Mutating a minibinder against a phosphopantetheine-binding protein

The target is a phosphopantetheine-binding protein from Acetobacter senegalensis.

Target sequence, possibly a single domain: REIVEARTPAEAALLAVWREVLGHDTIGVTDNFFEVGGDSLSALRVLALSRQLHISVQIESVLKGIPIGDAIQEQCQADSTGLVNSVAEFTSIFTDMDASKDSK

Starting binder sequence: SNSEKLSEAEINAKIDKEVEKIMEGAKEYMEIVAADSPEKSEEEIKNEALANASKILRFIVKELGASPEKGREAFERLKKFVMQ

Here is the predicted structure of the unmutated complex.
Amino acid sequence: REIVEARTPAEAALLAVWREVLGHDTIGVTDNFFEVGGDSLSALRVLALSRQLHISVQIESVLKGIPIGDAIQEQCQADSTGLVNSVAEFTSIFTDMDASKDSK
Amino acid sequence: SNSEKLSEAEINAKIDKEVEKIMEGAKEYMEIVAADSPEKSEEEIKNEALANASKILRFIVKELGASPEKGREAFERLKKFVMQ
């Protein structure tokens, strides 16, 4: 068992959110969200609660299974893609995945 | 990833089920944010919820290998649900 404690207030807050959403506390800041019981639905709950706590985290980082510490840094580097309010905007983002024929 | 190879019809059915789950999550997202952010308009909350929910939809469409057309249809359903 390798439970790594939070090292910053942001990590501590996000870790608390993960524990609340997933319903257990055997979670450290280097764990992969999906390996500790997360799924795509619970990721939305994490995002909502993180927002309540003013923690900047990107949903893509959680979905990719990036550890809590890297998810916060990812948001600092990565895109804060804006609103997707039109079919054209959604399709543009979607087609950048090059027809998403990769189903491995 | 899904360990089974899926027909187009099976992929589309899974997308439909996932859209239902995402719509449920978006509703919860909006309720939580609305309760905690009284300064935000309903429209602002819906826009944020749609942005995040659509990112999840995009991820699932890619993971399942759905067509762009199915992704577009699923997004339209999600947007209609969130923005109503």

Every structure and binding outcome described here is a computational prediction, not a measurement.

1. What does E48A/P68K do? The binder's E48, in helix 2, forms a salt bridge with target R51, while P68 in helix 3 grazes target F94. Result: The rank is about the same, so the parent sequence is kept. A48 gives up its bridge, while K68 rests against target F94 and pairs with target D98. The loss and gain may cancel.

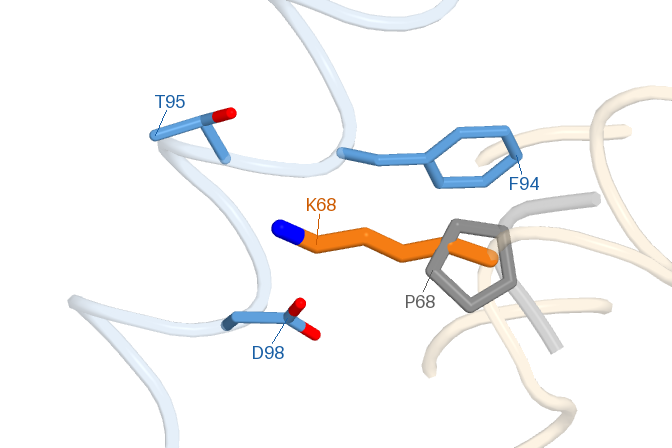
P68K beside target F94, T95 and D98, with the old side chain gray, the new one orange and target residues blue. In every panel, a dashed line is a polar contact in that particular model; some don't hold up in repeat predictions, and the text doesn't count them.

2. How does K55N/F75W fare? K55 in helix 2 lies against target I59 and bridges to target E60, and F75 in helix 3 touches target F90. Result: The predicted effect is neutral, and neither mutation is kept. N55 retains only target I59, while W75 spans target F90 and T91. The larger ring may make up for the missing salt bridge.

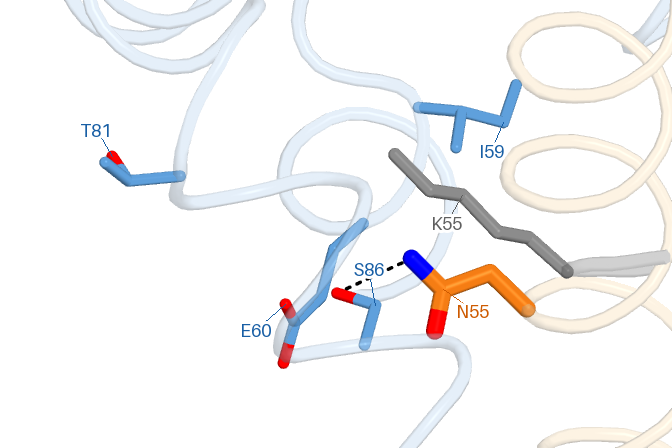
K55N with target I59, E60, T81 and S86.

3. Does E63Y/G65S matter? Neither E63 in helix 2 nor G65 in the following loop touches the target consistently. Result: Predicted affinity is essentially unchanged, and the parent sequence stays. The new residues also find no lasting partner, which probably explains it.

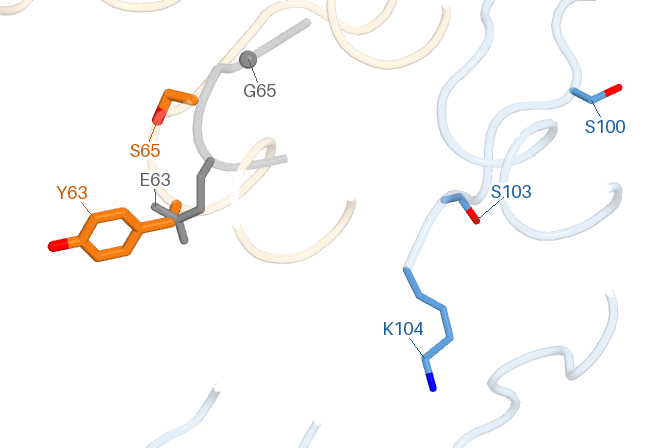
E63Y/G65S with target S100, S103 and K104.

4. What follows from F59Y/F75R? F59 in helix 2 sits against target L63, and F75 against target F90. Result: The design ranks level with the parent sequence and is set aside. Y59 keeps its contact and adds a hydrogen bond to the backbone of target L63. The binder shifts, however, and its S54 and R75 no longer hold target F90, possibly offsetting that bond.

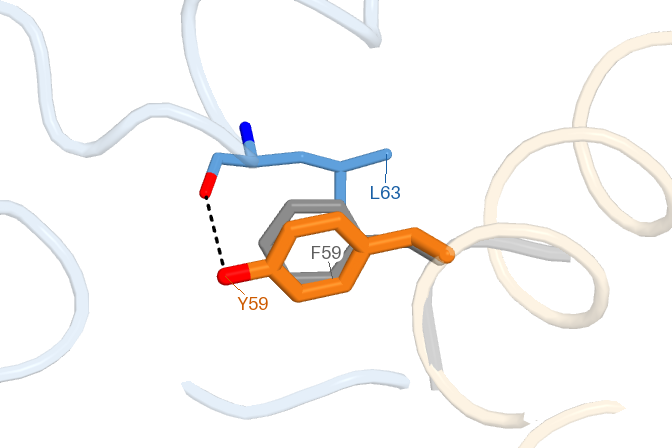
F59Y beside target L63, with the old binder overlaid on the new pose.

5. What about K21R/D36E in helix 1? K21 brushes target L41, and D36 rests on target Q52. Result: The rank hardly moves, and both mutations are dropped. R21 forms a salt bridge with target D39, and E36 stays on target Q52. Both swaps preserve charge, and the added bridge brings no evident benefit.

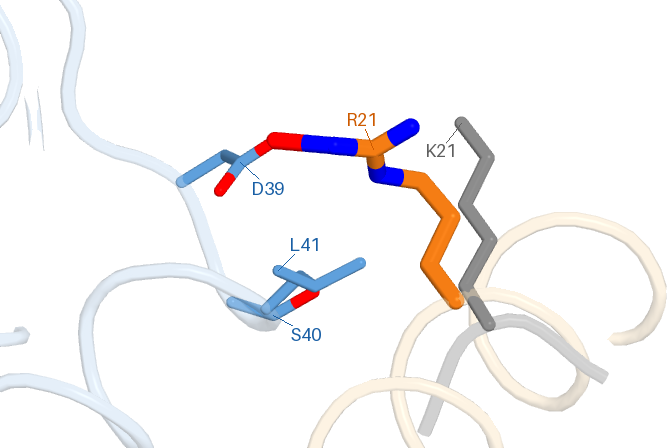
K21R with target D39, S40 and L41.

6. How does helix 2 respond to F59D/K62R? F59 contacts target L63, whereas K62 has no regular partner. Result: The predicted effect is negligible, so the parent sequence remains. D59 lets go of the target, and R62 only skims target I93. This suggests that the ring at position 59 is dispensable in this design.

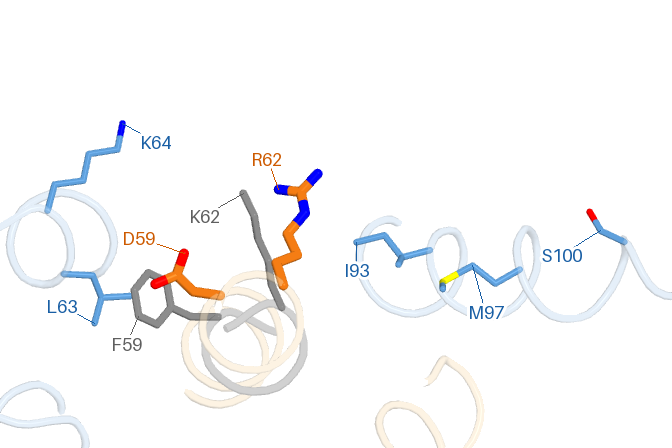
F59D/K62R with target L63, K64, I93 and M97.

7. What happens with K55R/A66V? K55 touches target I59 and pairs with target E60, while loop residue A66 makes no stable contact. Result: Predicted affinity increases, and this becomes the parent sequence. R55 keeps the lysine's contacts and adds hydrogen bonds to target Q58 and S86. Nearby, binder A53, I56 and F59 gain contacts with target L44, A43 and K64, respectively. Arginine's broad guanidinium group, able to serve several partners, is the likelier cause because V66 stays off the target, but this step does not separate the mutations.

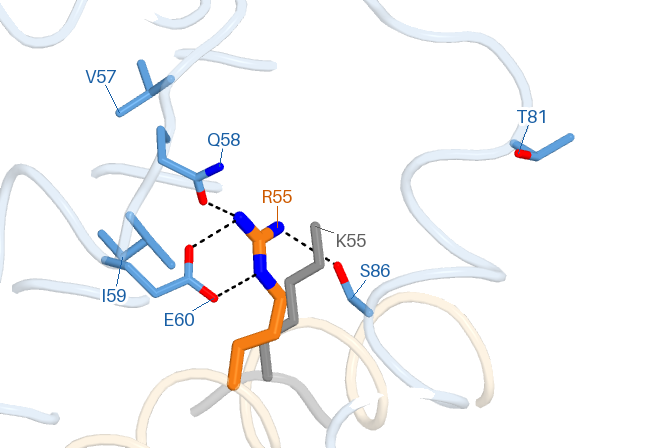
K55R with target Q58, I59, E60 and S86.

8. Where does K40L/P68R rank? Loop residue K40 presses against target R51, placing positive charges together, and P68 now has no steady partner. Result: It ranks higher, and both mutations are carried forward. L40 only grazes target R51, while R68 lies on target F94 and bridges to target D98. Relief of repulsion and the new charge pair may both help. Lysine made similar contacts in step 1 without a net gain, though there the E48 bridge was lost.

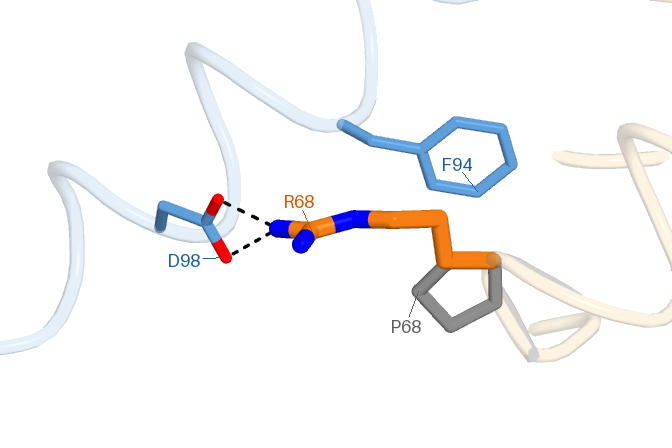
P68R beside target F94 and D98, with the old binder overlaid on the new pose.

9. What does K21N/G25D/I32L do to helix 1? In the current parent sequence, K21 pairs with target D39, G25 lightly touches target L41 and L44, and I32 sits on target A48 and L49. Result: The predicted effect is strongly negative, and the mutations are rejected. No reliable binding arrangement emerges, so the new contacts are unknown. Aspartate may be poorly tolerated beside the target's leucines, but losing the lysine or reshaping position 32 could also matter.

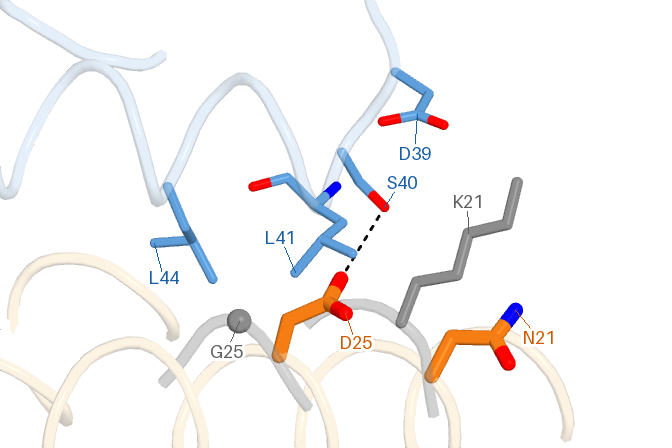
K21N/G25D with target D39, S40, L41 and L44.

10. How does D36G/I56A/F59Y compare? D36 touches target Q52, I56 in helix 2 nestles among target S40, A43, L44, I59 and L63, and F59 meets target L63. Result: The predicted effect is positive, giving a new parent sequence. G36 and A56 make only faint contact, while Y59 lies against target E60, L63 and K64. Binder N47 and L50 now engage target N85, and S54 hydrogen-bonds to the backbone of target V84. A smaller residue at 56 may let helix 2 settle against this target loop, although no mutation is isolated and F59Y brought no net gain in step 4.

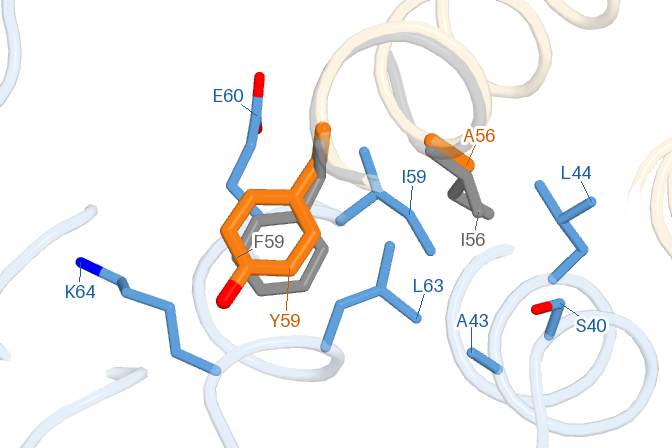
I56A/F59Y with target S40, A43, L44, I59, E60, L63 and K64.

11. What comes of E24R/A51V/K79Q? E24 in helix 1 touches target L41, and A51 in helix 2 touches target L83. Both A51 and K79, in helix 3, hydrogen-bond to target N85. Result: Predicted affinity holds roughly steady, and the parent sequence is retained. R24 still meets target L41, but V51 and Q79 disengage, and the loop contacts gained in step 10 disappear. The contacts do not explain why this costs so little.

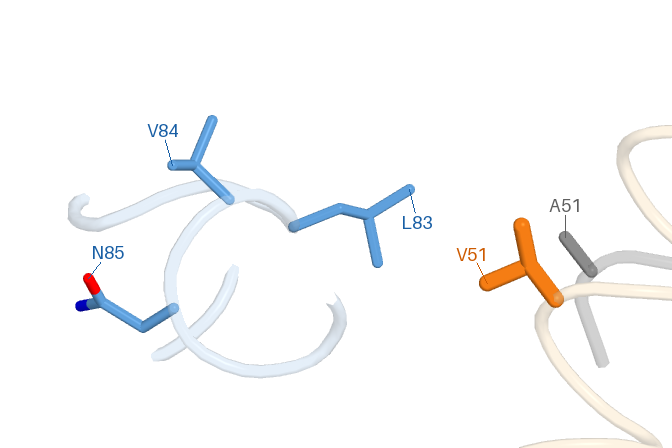
A51V with target L83, V84 and N85.

12. What if R55K/R68P restores the starting residues? R55 bridges to target E60, hydrogen-bonds to target T81 and touches target V84, while R68 engages target F94 and D98. Result: The design ranks lower, so both arginines stay. K55 touches target I59 and E60 without a salt bridge, and P68 keeps only target F94. Backbone hydrogen bonds with target N85 also vanish. The polar contacts of at least one arginine probably matter.

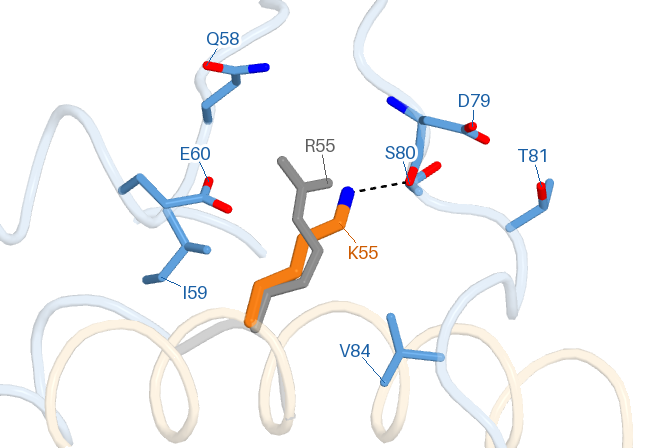
R55K with target I59, E60, T81 and V84.

13. Does E28D/R58N change the rank? E28 in helix 1 pairs with target R45. R58 in helix 2 lies along target F90 and I93 and hydrogen-bonds to the backbone of target E89. Result: It ranks about equally and is not adopted. D28 preserves the salt bridge, N58 loses contact, and the binder shifts, shedding contacts with target N85. Why these losses are tolerated is unclear.

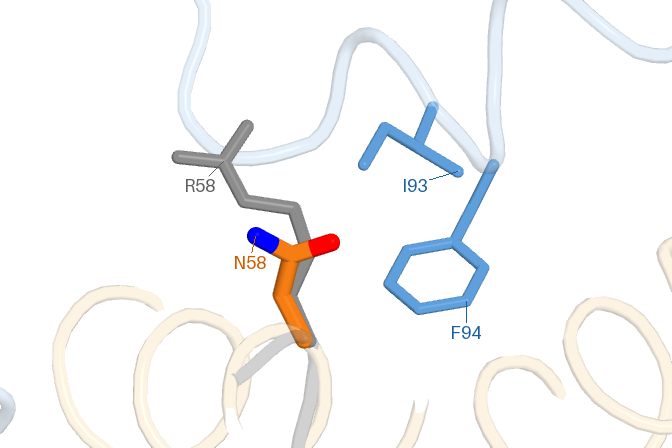
R58N near target I93 and F94, with the old binder overlaid on the new pose.

14. What is the effect of E28Q/R72Q? E28 bridges to target R45, and R72 in helix 3 touches target V87. Result: There is little change in predicted affinity, and the parent sequence stands. Q28 hydrogen-bonds to target R45, and Q72 meets target F94. Contacts with target N85 are lost, but others appear, including a bridge from binder R55 to target E89. These exchanges may balance.

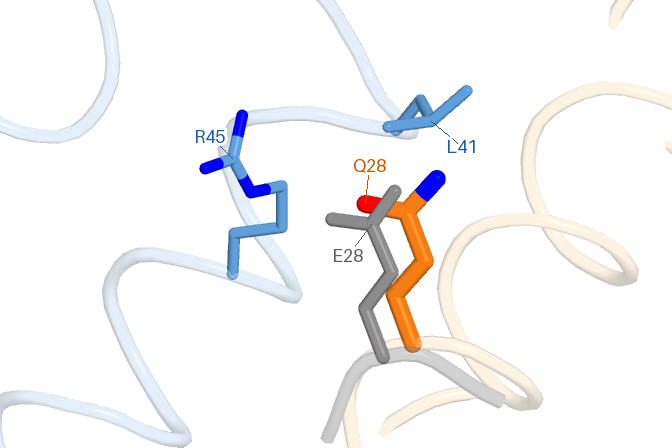
E28Q with target L41 and R45.

15. How does A51E/N52V/F75Y perform? A51 meets target L83 and N85, its neighbor N52 touches target L47, and F75 sits among target N85, S86, V87 and F90. Result: The predicted effect is neutral, and none of the mutations is kept. E51 and Y75 lose their contacts, while V52 touches target L47 and I59. Valine may suit that hydrophobic patch well enough to compensate.

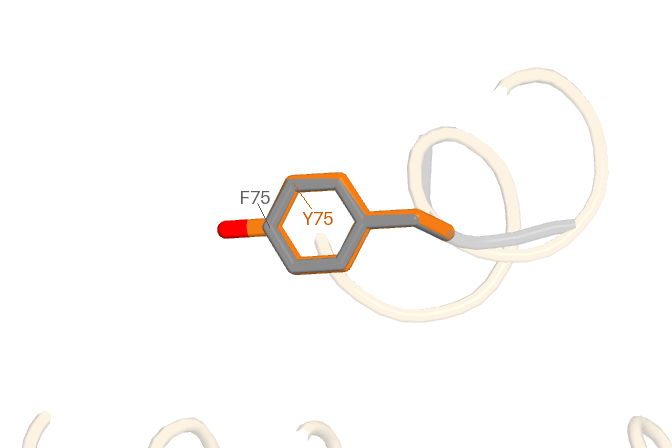
F75Y with the old binder overlaid on the new pose and no target residue near enough to draw.

16. What does G25K/S54F/E76K bring? G25 skims target L41 and L44, S54 in helix 2 hydrogen-bonds to the backbone of target V84, and E76 in helix 3 brushes target V87. Result: Predicted affinity decreases sharply, and the parent sequence is kept. K25 lies on the target's leucines, but F54 and K76 have no stable partners. The binder moves, breaking the links from its E18, K21 and E24 to target S40, D39 and L41. Added bulk at 25 or 54 plausibly displaces it.

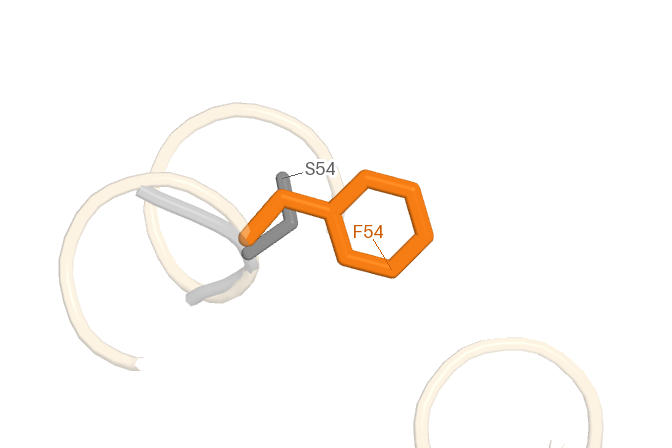
S54F with the old binder overlaid on the new pose and no target residue within drawing range.

The best design comes from step 10. It carries D36G/K40L/K55R/I56A/F59Y/A66V/P68R, ranks far higher than the start and has a confidently predicted interface.

Final binder sequence: SNSEKLSEAEINAKIDKEVEKIMEGAKEYMEIVAAGSPELSEEEIKNEALANASRALRYIVKELGVSREKGREAFERLKKFVMQ

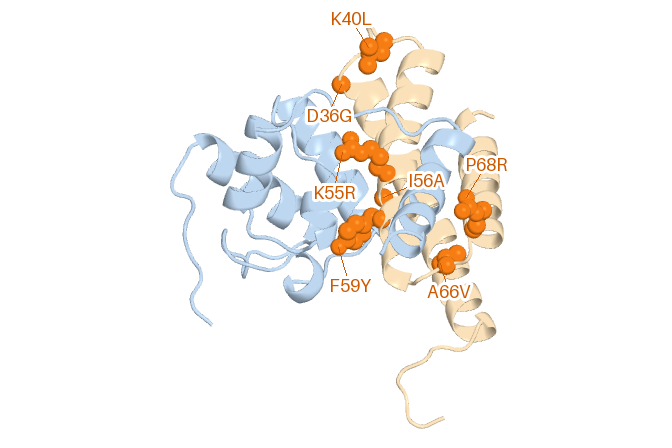
The final complex, with the target pale blue, the binder pale orange and side chains that differ from the start as orange spheres.

What does this target want from a binder? The predictions favor arginine at binder position 55, reaching target E60 and its polar surroundings, and at 68, covering target F94 and pairing with target D98. They also favor an uncharged residue at 40, near target R51, and small residues at 36 and 56 together with tyrosine at 59. These mutations arrived in groups, so their individual shares are uncertain.

Along helix 1, binder Y29 and I32 cover the hydrophobic target residues L47, A48 and L49. Binder K21 pairs with target D39, and either an acid or glutamine at 28 can serve target R45. Binder positions 51, 58 and 75 tolerate change despite their contacts.

The predictions argue against giving up both arginines, and for keeping binder G25 and S54 small. Both large drops involve a charged replacement for G25, which faces target L41 and L44, although other mutations accompany it each time.